A tryptophan in a surface loop is the landmark of this site on FhuC, the iron(3+)-hydroxamate import ATP-binding protein from Verrucomicrobiota. The binder is a 126-residue nanobody.

Target sequence: MESSHDIFRLHEITVHYGARCALERVTAQIPCGGLVALVGPNGAGKSTLLKALLGWLPLTRGEVRLGDRHPSHLHPRLAYLPQRAEVEWDFPVSVREVVAQGRWPVRGYFGRLTAADWQRVDEALEELDLTAFGGEQIRRLSGGQQQRMFLARAVAQGADIFLLDEPFTGLDLAATAELLHLLHRWRGQGRTVIAAVHDLPLVRVHFAHALLLDTRLVAAGSVDAVLTDDNLAAAYRQRIPVLGARP

Starting nanobody: QVQLVESGGGLVQAGGSLRLSCAASGLTSSILAVAWFRRAPGKEREFVAAIEWILGITYYADSVKGRFTISRDHAKNTVSLQMNSLRPEDTAVYYCAAQRPGDVYNPFDPGYYDYWGQGTRVTVSA

Here is the predicted structure of the unmutated complex.
Amino acid sequence: MESSHDIFRLHEITVHYGARCALERVTAQIPCGGLVALVGPNGAGKSTLLKALLGWLPLTRGEVRLGDRHPSHLHPRLAYLPQRAEVEWDFPVSVREVVAQGRWPVRGYFGRLTAADWQRVDEALEELDLTAFGGEQIRRLSGGQQQRMFLARAVAQGADIFLLDEPFTGLDLAATAELLHLLHRWRGQGRTVIAAVHDLPLVRVHFAHALLLDTRLVAAGSVDAVLTDDNLAAAYRQRIPVLGARP
Amino acid sequence: QVQLVESGGGLVQAGGSLRLSCAASGLTSSILAVAWFRRAPGKEREFVAAIEWILGITYYADSVKGRFTISRDHAKNTVSLQMNSLRPEDTAVYYCAAQRPGDVYNPFDPGYYDYWGQGTRVTVSA
């Protein structure tokens, strides 16, 4: 199967949480093999779209496919990285043990990992510059190392499509730069990164494709075509006071 | 055989609180996540909350965010659901469920949960 089938096709994606509409009729294509940004205000549906791409959510309407396949049939290609704030960092688990969880989808059970599985774990640690930290408790990692640990878990799984939820939030400048350098290296290797990102200047510099959301899709395409003043005003609902005049 | 036993259900007035507990026994393998689902009379089973066993990542249905808190106790092999500000709409049988590691992880879909308790009834009166 050639790379031309590695495009996410989103058709009228609609998701409700009870009465609240989180996404409304989102239609787009998301190219693989590069860095794709999901942008928009808080509550715009970015995390919801990531979960829809994973196949985690029942859709009120519409569908998601990668090529001809539903996301639930893409194992082990898809990996989700949670926001760091959602993790209980004080739980007594080592870095290597967390990365080993990536082999669970391949082998079914953590305690039944083979020597080859552990070799994959150790190779993932090496790729993400965490070999020296394999025995450390996760609470001891820096913010940048915490992100690289989750990336290592995804690599150990065998994923080539990485869904990142706010991966830069809370990182200092040096850690952000290191993560971006890694993501660009991954793009060069043909891996796909789809990230929910708040920092628009960062998106303009480092990402090639974007989806701008505000419950609906406001714009999608190259970053320069998406992040125009008009589109941003529409998505972030900037208001100009109306002082007595009428058109 | 894995057994999940819920407790803590009962009758409570609107605005009140209840704490549900789910005790796991008979485990021979790791648990990936534990969740609470509920079924109101005449309705389908719906997701309430889930917690990942190792990393403690939590998930909540929109209808219970801010009112319910899921937590776990590794030493006791238990998961709890603290339910505050209860409403008549919360009336249901609440089921504890556990998901083992497998090929696909989905914290929201009951079809991905391998073990189920018998349920505990919660009734919220006006």
């Amino acid at each position: 199967m050639e790379s031309s089938h590695d495009i996410f096709r989103l058709h009228e994606i609609t998701v409700h949480y009870g009465a609240r509409c989180a996404l409304e009729r989102v239609t787009a294509q998301i190219p693989c093999g590069g860095l794709v940004a999901l942008v928009g205000p808080n509550g715009a549906g970015k995390s919801t779209l990531l979960k829809a791409l994973l196949g985690w959510l029942p859709l009120t309407r519409g569908e998601v496919r990668l090529g001809d396949r539903h996301p639930s049939h893409l194992h082990p290609r898809l990996a989700y990285l949670p926001q760091r704030a959602e993790v209980e960092w004080d739980f007594p688990v080592s870095v290597r043990e967390v990365v080993a969880q990536g082999r669970w989808p391949v082998r079914g059970y953590f305690g039944r990992l083979t020597a080859a599985d552990w070799q994959r774990v150790d190779e993932a640690l090496e790729e993400l510059d965490l070999t020296a930290f394999g025995g450390e408790q996760i609470r001891r990692l820096s913010g940048g190392q915490q992100q690289r640990m989750f990336l290592a878990r995804a690599v150990a799984q065998g994923a080539d499509i990485f869904l990142l939820d706010e991966p830069f939030t809370g990182l200092d400048l040096a850690a952000t730069a290191e993560l971006l350098h890694l993501l660009h290296r991954w793009r060069g290797q043909g891996r796909t990164v789809i990230a929910a990102v708040h920092d628009l200047p960062l998106v303009r510099v480092h990402f090639a494709h974007a989806l701008l959301l505000d419950t609906r899709l406001v714009a999608a395409g190259s970053v320069d075509a998406v992040l125009t003043d008009d589109n941003l005003a529409a998505a972030y609902r900037q208001r100009i006071p109306v002082l007595g005049a009428r058109p | 055989q894995v057994q999940l036993v819920e407790s803590g259900g009962g009758l409570v007035q609107a605005g009140g609180s209840l704490r549900l507990s789910c005790a796991a026994s008979g485990l021979t393998s790791s648990i990936l996540a534990v969740a609470w689902f509920r079924r109101a009379p005449g309705k389908e089973r719906e997701f309430v909350a889930a917690i990942e066993w190792i990393l403690g990542i939590t998930y909540y249905a929109d209808s219970v965010k801010g009112r319910f808190t899921i937590s776990r106790d590794h030493a006791k092999n238990t998961v709890s659901l603290q339910m505050n500000s209860l409403r008549p709409e919360d009336t249901a049988v609440y089921y504890c469920a556990a998901q083992r590691p497998g090929d696909v992880y989905n914290p929201f879909d009951p079809g991905y949960y391998d073990y189920w308790g018998q349920g505990t009834r919660v009734t919220v009166s006006a």

Numbering runs sequentially along each chain, not by an antibody scheme. All structures and all changes in binding described here come from calculation, not experiment.

At the start, that tryptophan, target W56, meets binder Y59 in CDR2 and Y105 through F108 in CDR3. Binder I54, L55 and I57 lie against a patch that includes target V87, F91 and F150, while CDR1 reaches target W104 and Y109. Each mutant is built from, and compared with, the best design so far, called the template.

## Mutant 1

What do T58→I, D103→F and V104→L do to the starting nanobody?

Prediction: The modelled interface improves, and this mutant becomes the template. In CDR3, F103 keeps the aspartate's backbone hydrogen bond to target H75 and adds packing against H75, V106, R107 and G108. Binder L104 also meets target H75, while I58 in CDR2 grazes target E86. Added nonpolar contact plausibly helps, though no replacement is isolated.

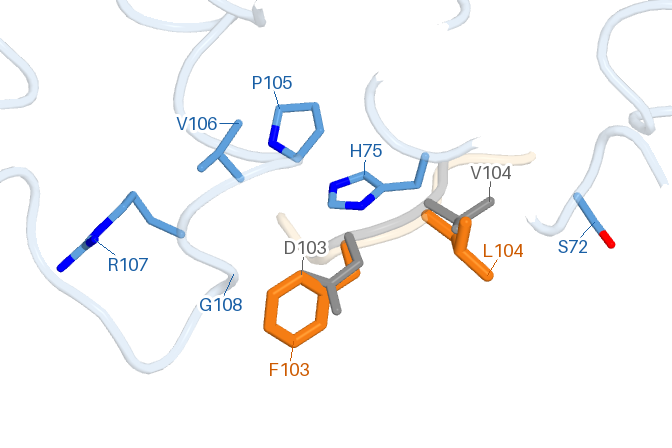
D103→F and V104→L near target H75 and V106, with old side chains gray, new ones orange and target residues blue. These views use one predicted model apiece and draw its polar contacts as dashes; the text follows the consensus of the predictions, so the two can differ.

## Mutant 2

How do L32→I, L55→T and P107→E fare?

Prediction: They score far below the template, with no reliable bound arrangement. The original residues, one in each CDR, rest on target W104, the V87/V98/F150 patch and W56, respectively. Polar threonine and charged glutamate may suit these nonpolar surfaces poorly.

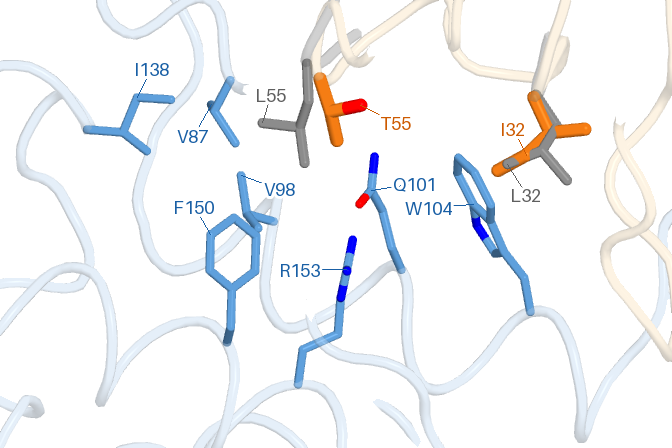
L55→T and L32→I, overlaid on the template's pose, near target V98, W104 and F150.

## Mutant 3

What follows from L55→K, Y105→F and P107→V?

Prediction: The calculation strongly disfavors them and cannot place the binder with confidence. In the template, binder Y105 and P107 lie against target W56, and L55 against target V87, V98 and F150. Burying lysine's charge in that patch is one plausible cost.

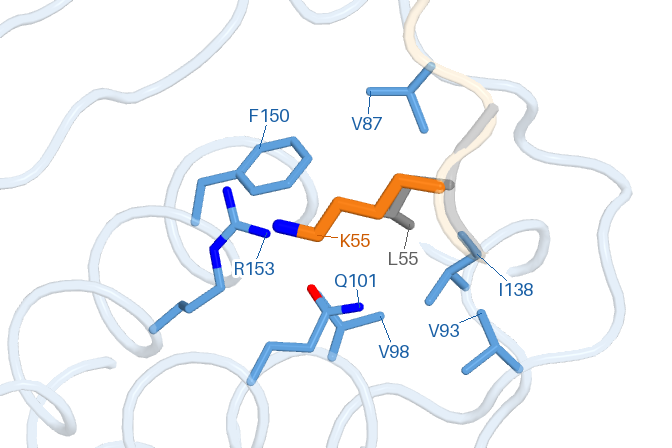
L55→K, overlaid on the template's pose, near target V87, V98 and F150.

## Mutant 4

Where do I57→D, G102→L and N106→I leave the design?

Prediction: It scores far lower, and its pose is uncertain. Aspartate would put a negative charge where binder I57 touches target P82, V87 and the acidic E86. Isoleucine cannot make binder N106's side-chain hydrogen bond to the target W56 backbone, and leucine adds bulk where G102 skims the target.

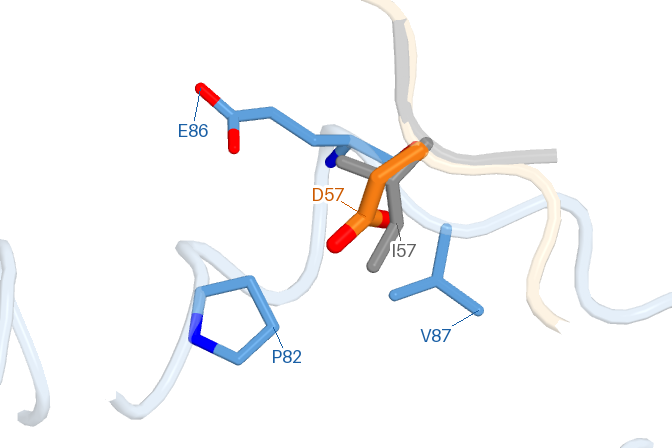
I57→D, overlaid on the template's pose, near target P82, E86 and V87.

## Mutant 5

What happens with A33→N, L55→A and Y105→K?

Prediction: This mutant scores above the template and replaces it. Binder A55 still touches target F150, and the backbone hydrogen bond with target E88 passes to binder G56. Binder E52 gains a salt bridge to target R153, while I54 trades target F91 and V93 for Q101. The smaller residue may let CDR2 settle differently, although the credit cannot be separated. Binder K105 gives up most of the tyrosine's contact with target W56, and N33 makes no lasting contact.

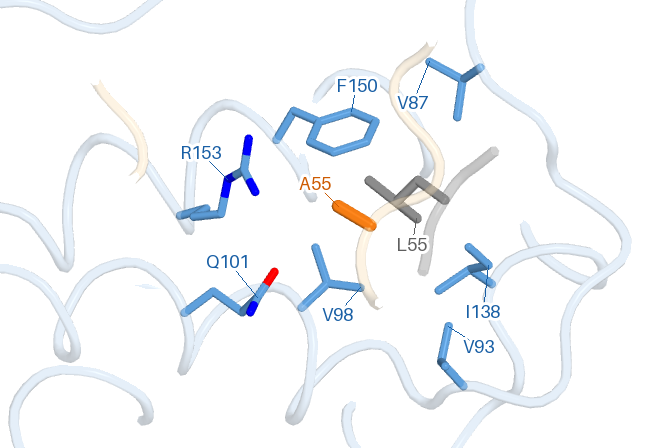
L55→A near target V87, V98 and F150.

## Mutant 6

How does the calculation judge I31→T, Y59→W and N106→L?

Prediction: They are disfavored. Binder L106 still lies against target W56 but loses the hydrogen bond to its backbone, and W59 loses the tyrosine's contact with that same residue. Binder T31 remains peripheral. A looser hold around the target tryptophan is the likely cost.

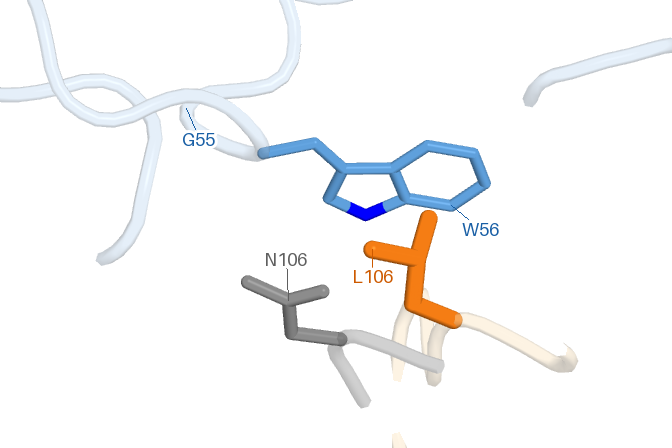
N106→L beside target G55 and W56.

## Mutant 7

What is the effect of I58→V, L104→Y and Y115→F?

Prediction: The modelled interface deteriorates. Binder Y104 loses the leucine's contact with target L78, but reaches W56 and S72 and hydrogen-bonds to G55 and H75. Binder V58 keeps a backbone bond with target E86, and F115 loses a faint contact with target Y109. Given the gains, the contacts do not readily explain the result.

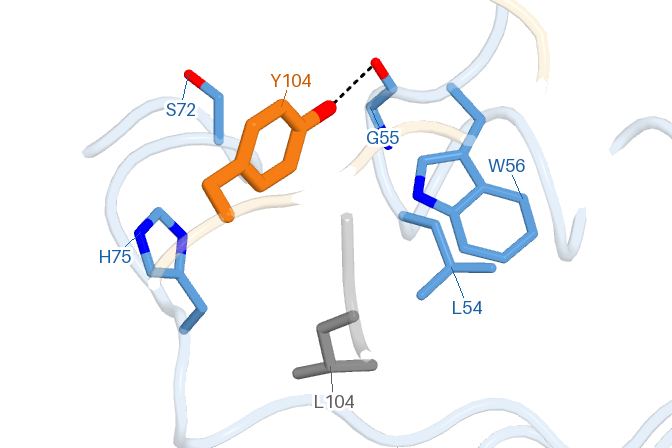
L104→Y near target G55, W56 and H75, with the old binder overlaid on the new pose.

## Mutant 8

What comes of L32→H and Y112→D?

Prediction: The calculation favors the pair, and both are carried forward. Neither position, in CDR1 or CDR3, steadily touches the target before or after. Elsewhere, binder I31 gains contact with target Y109, binder P101 meets target G108, and binder K65 no longer sits near the like charge of target K51. Any benefit appears indirect.

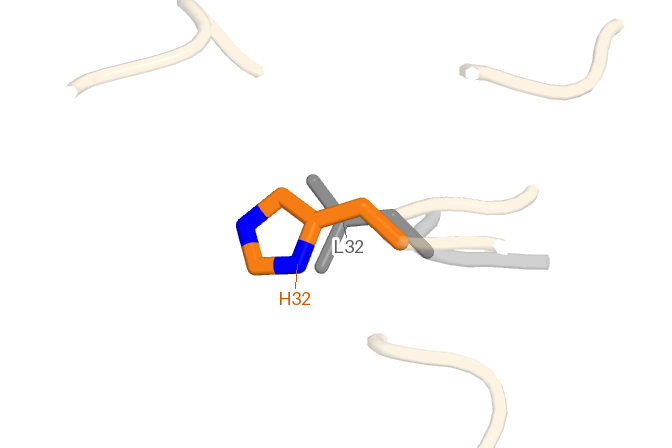
L32→H, with no target residue close enough to draw.

## Mutant 9

How do A55→L, F103→D and D112→L compare with the template?

Prediction: They score far below it. Binder F103 lies against target L74, H75, P76, P105, V106 and Q157, whereas aspartate only brushes H75 and P105. Charge probably suits this largely nonpolar surface poorly. Binder L55 keeps alanine's partners, and L112 stays out of contact.

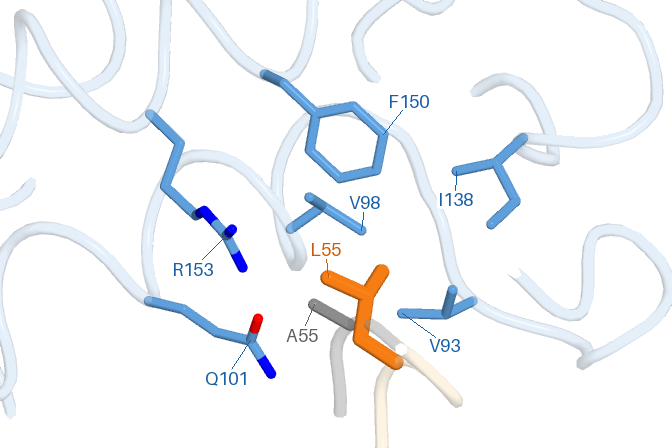
A55→L near target V98, Q101 and F150.

## Mutant 10

What if A55→L comes with I58→T and R100→G?

Prediction: The combination is disfavored. Binder L55 adds contact with target V87 and a backbone bond with E88, but T58 loses its backbone bond with target E86. In CDR3, glycine removes the arginine's packing against target Y109 and F110. The salt bridge to target R153 also goes, and these losses seem to outweigh the gains.

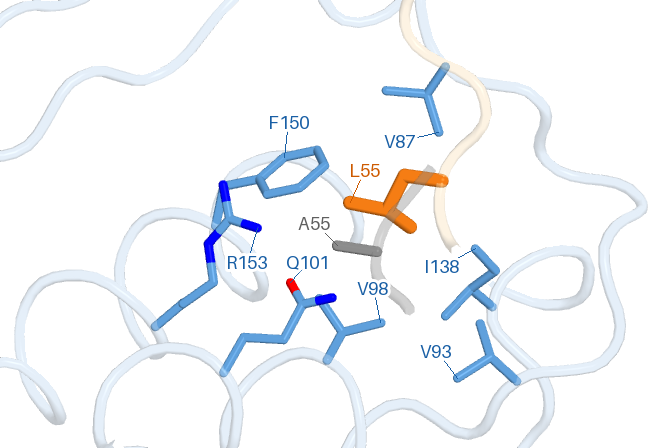
A55→L near target V87, F150 and R153.

## Mutant 11

What results from I54→R, N106→F and F108→Y?

Prediction: The mutant scores far below the template, and no trustworthy pose emerges. Arginine brings charge to where binder I54 meets target Q101. Phenylalanine cannot supply binder N106's hydrogen bond, and tyrosine adds a hydroxyl where binder F108 meets target K51 and W56. Any of these could contribute.

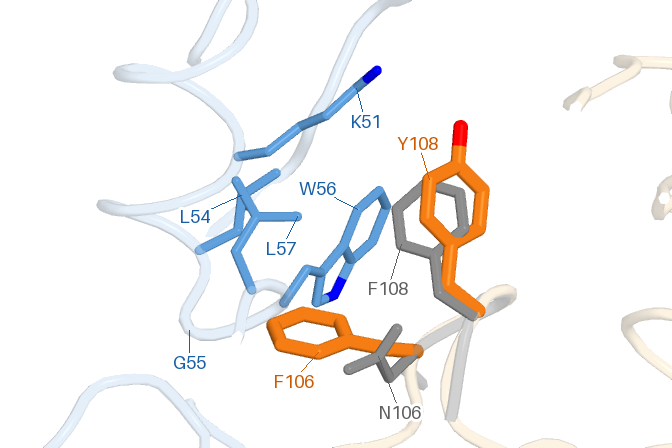
F108→Y and N106→F, overlaid on the template's pose, near target K51 and W56.

## Mutant 12

How does the design respond to I54→T, A55→W and G102→W?

Prediction: It is heavily disfavored, leaving the binding geometry unresolved. In the template, binder A55 fits against target V98 and F150, and G102 grazes target P105, so tryptophans may crowd both places. Threonine also shortens the side chain facing target Q101.

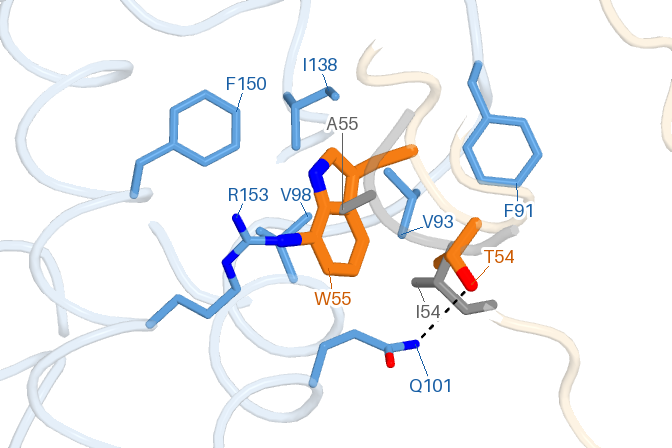
A55→W and I54→T near target V98, Q101 and F150.

## Mutant 13

What do A55→M, R100→G and L104→I bring?

Prediction: The modelled interface deteriorates sharply. Binder M55 extends to target W89 and M149, yet CDR2 loses its backbone bonds with target E86 and E88, perhaps because the longer side chain displaces the loop. Binder G100 again gives up target Y109 and F110, while I104 keeps target L54 and L78 but loses a backbone bond to W56.

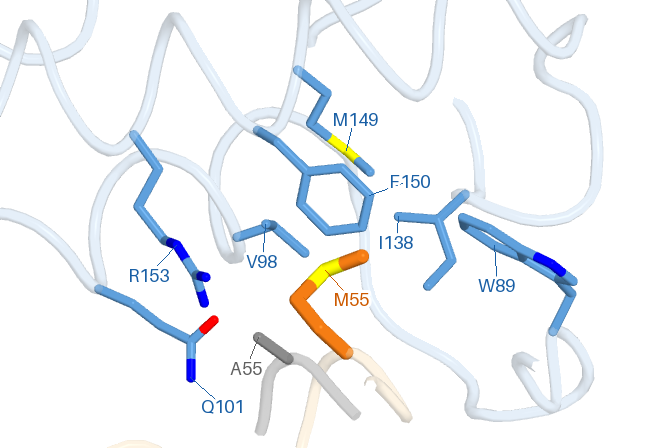
A55→M near target W89, M149 and F150.

## Mutant 14

Where do I58→T, F103→D and N106→P rank?

Prediction: Together they score far below the template. Binder D103 holds none of the phenylalanine's contacts, and P106 touches target W56 without the asparagine's hydrogen bond. Binder T58 adds a hydrogen bond to the target E86 backbone, apparently too little to compensate.

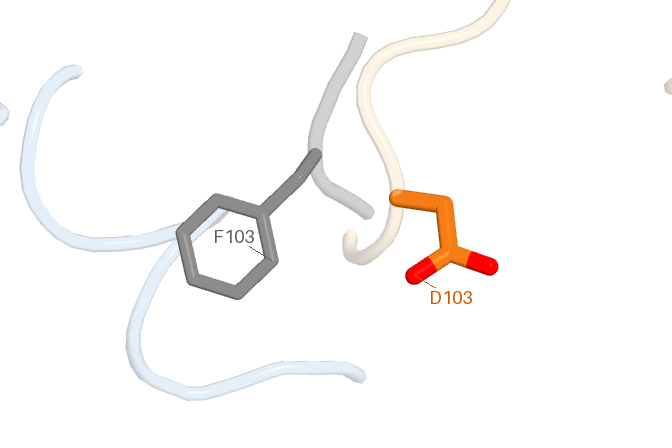
F103→D, with the old binder overlaid on the new pose and no target residue near enough to draw.

## Mutant 15

What changes with G26→Y and F103→M?

Prediction: The calculation disfavors this pair. Binder M103 retains target H75, P76 and P105 but not L74, V106 or Q157. In CDR1, Y26 makes no steady contact, and S30 and I31 lose target W104 and Y109, respectively. Either loop could account for the decline.

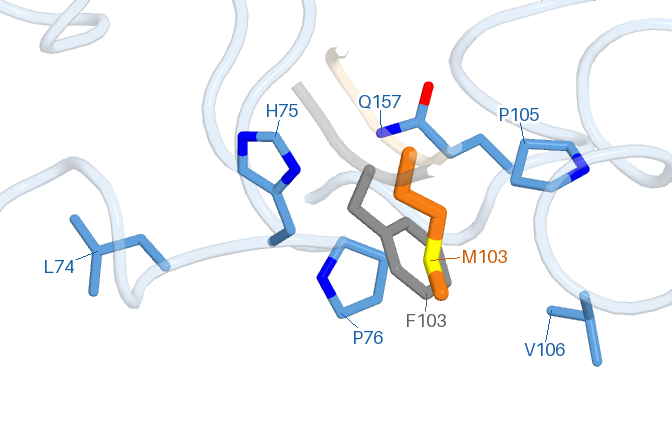
F103→M near target H75, P76, P105 and Q157.

## Mutant 16

How do S29→Y, G102→D and Y115→V perform?

Prediction: The modelled interface deteriorates greatly. Binder Y29 exchanges a backbone hydrogen bond to target Q101 for contact with W104, and its neighbors S30 and I31 lose their packing. Binder D102 brings a charge close to target H75 and P105, while V115 loses a faint touch on target Y109. Disturbance of CDR1 may be part of the cause.

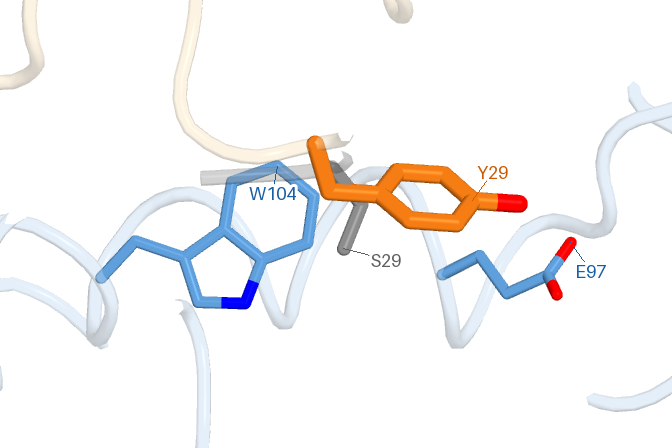
S29→Y near target E97 and W104.

## Mutant 17

What is expected of I58→L, F103→G and K105→I?

Prediction: The mutant scores about level with the template, which is retained. Binder G103 gives up nearly all the ring's contacts, while L58 keeps its backbone bond and adds packing against target E86 and V87. Binder I105, like the lysine, only grazes target W56. Gains may offset losses, or the ring may matter less than its contacts suggest.

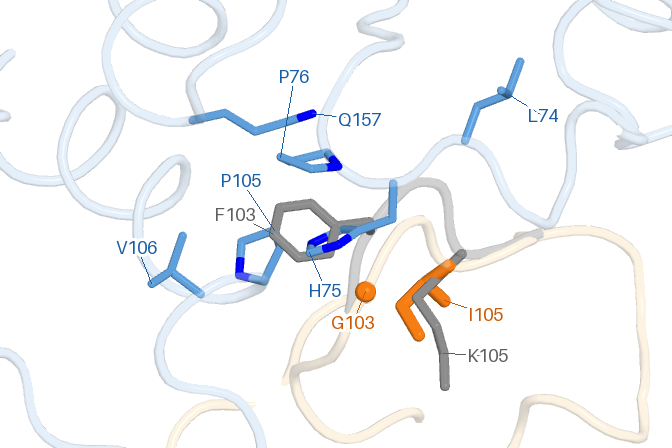
F103→G and K105→I, with target H75, P76 and P105 among the residues drawn.

## What the target favors

The best design is mutant 8, which scores far above the start and has a confidently predicted interface. It carries L32→H, A33→N, L55→A, T58→I, D103→F, V104→L, Y105→K and Y112→D.

Final sequence: QVQLVESGGGLVQAGGSLRLSCAASGLTSSIHNVAWFRRAPGKEREFVAAIEWIAGIIYYADSVKGRFTISRDHAKNTVSLQMNSLRPEDTAVYYCAAQRPGFLKNPFDPGDYDYWGQGTRVTVSA

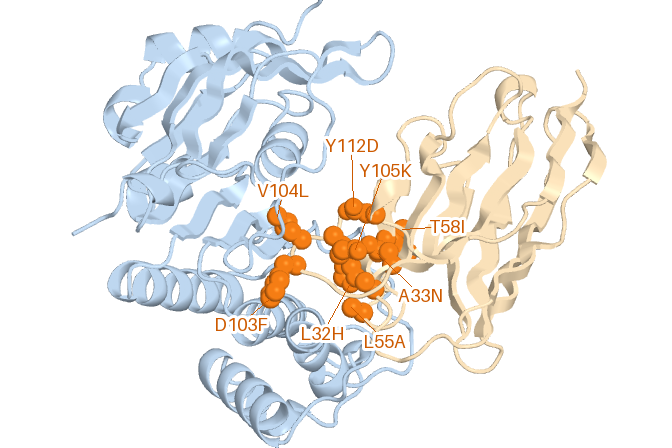
The final complex, with the target pale blue, the binder pale orange and side chains that differ from the start as orange spheres.

Because replacements come in groups, the preferences at each position are inferences. In CDR2, the predictions favor a small alanine at 55 against target V98 and F150, nonpolar I54 and I57, backbone bonds from binder G56 and I58 to target E88 and E86, and acidic E52 opposite target R153.

In CDR3, they favor the long side chain of R100 across target Y109 and F110, and leucine at 104 against target L54 and L78. Phenylalanine suits binder position 103, although glycine is tolerated in one combination. Around target W56, the favored design keeps the rings of binder Y59, P107 and F108 and the hydrogen-bonding amide of N106.

The predictions argue against aspartate at binder positions 57 or 103, larger or polar residues at 55, replacing G102, and removing the side chains of R100 or N106.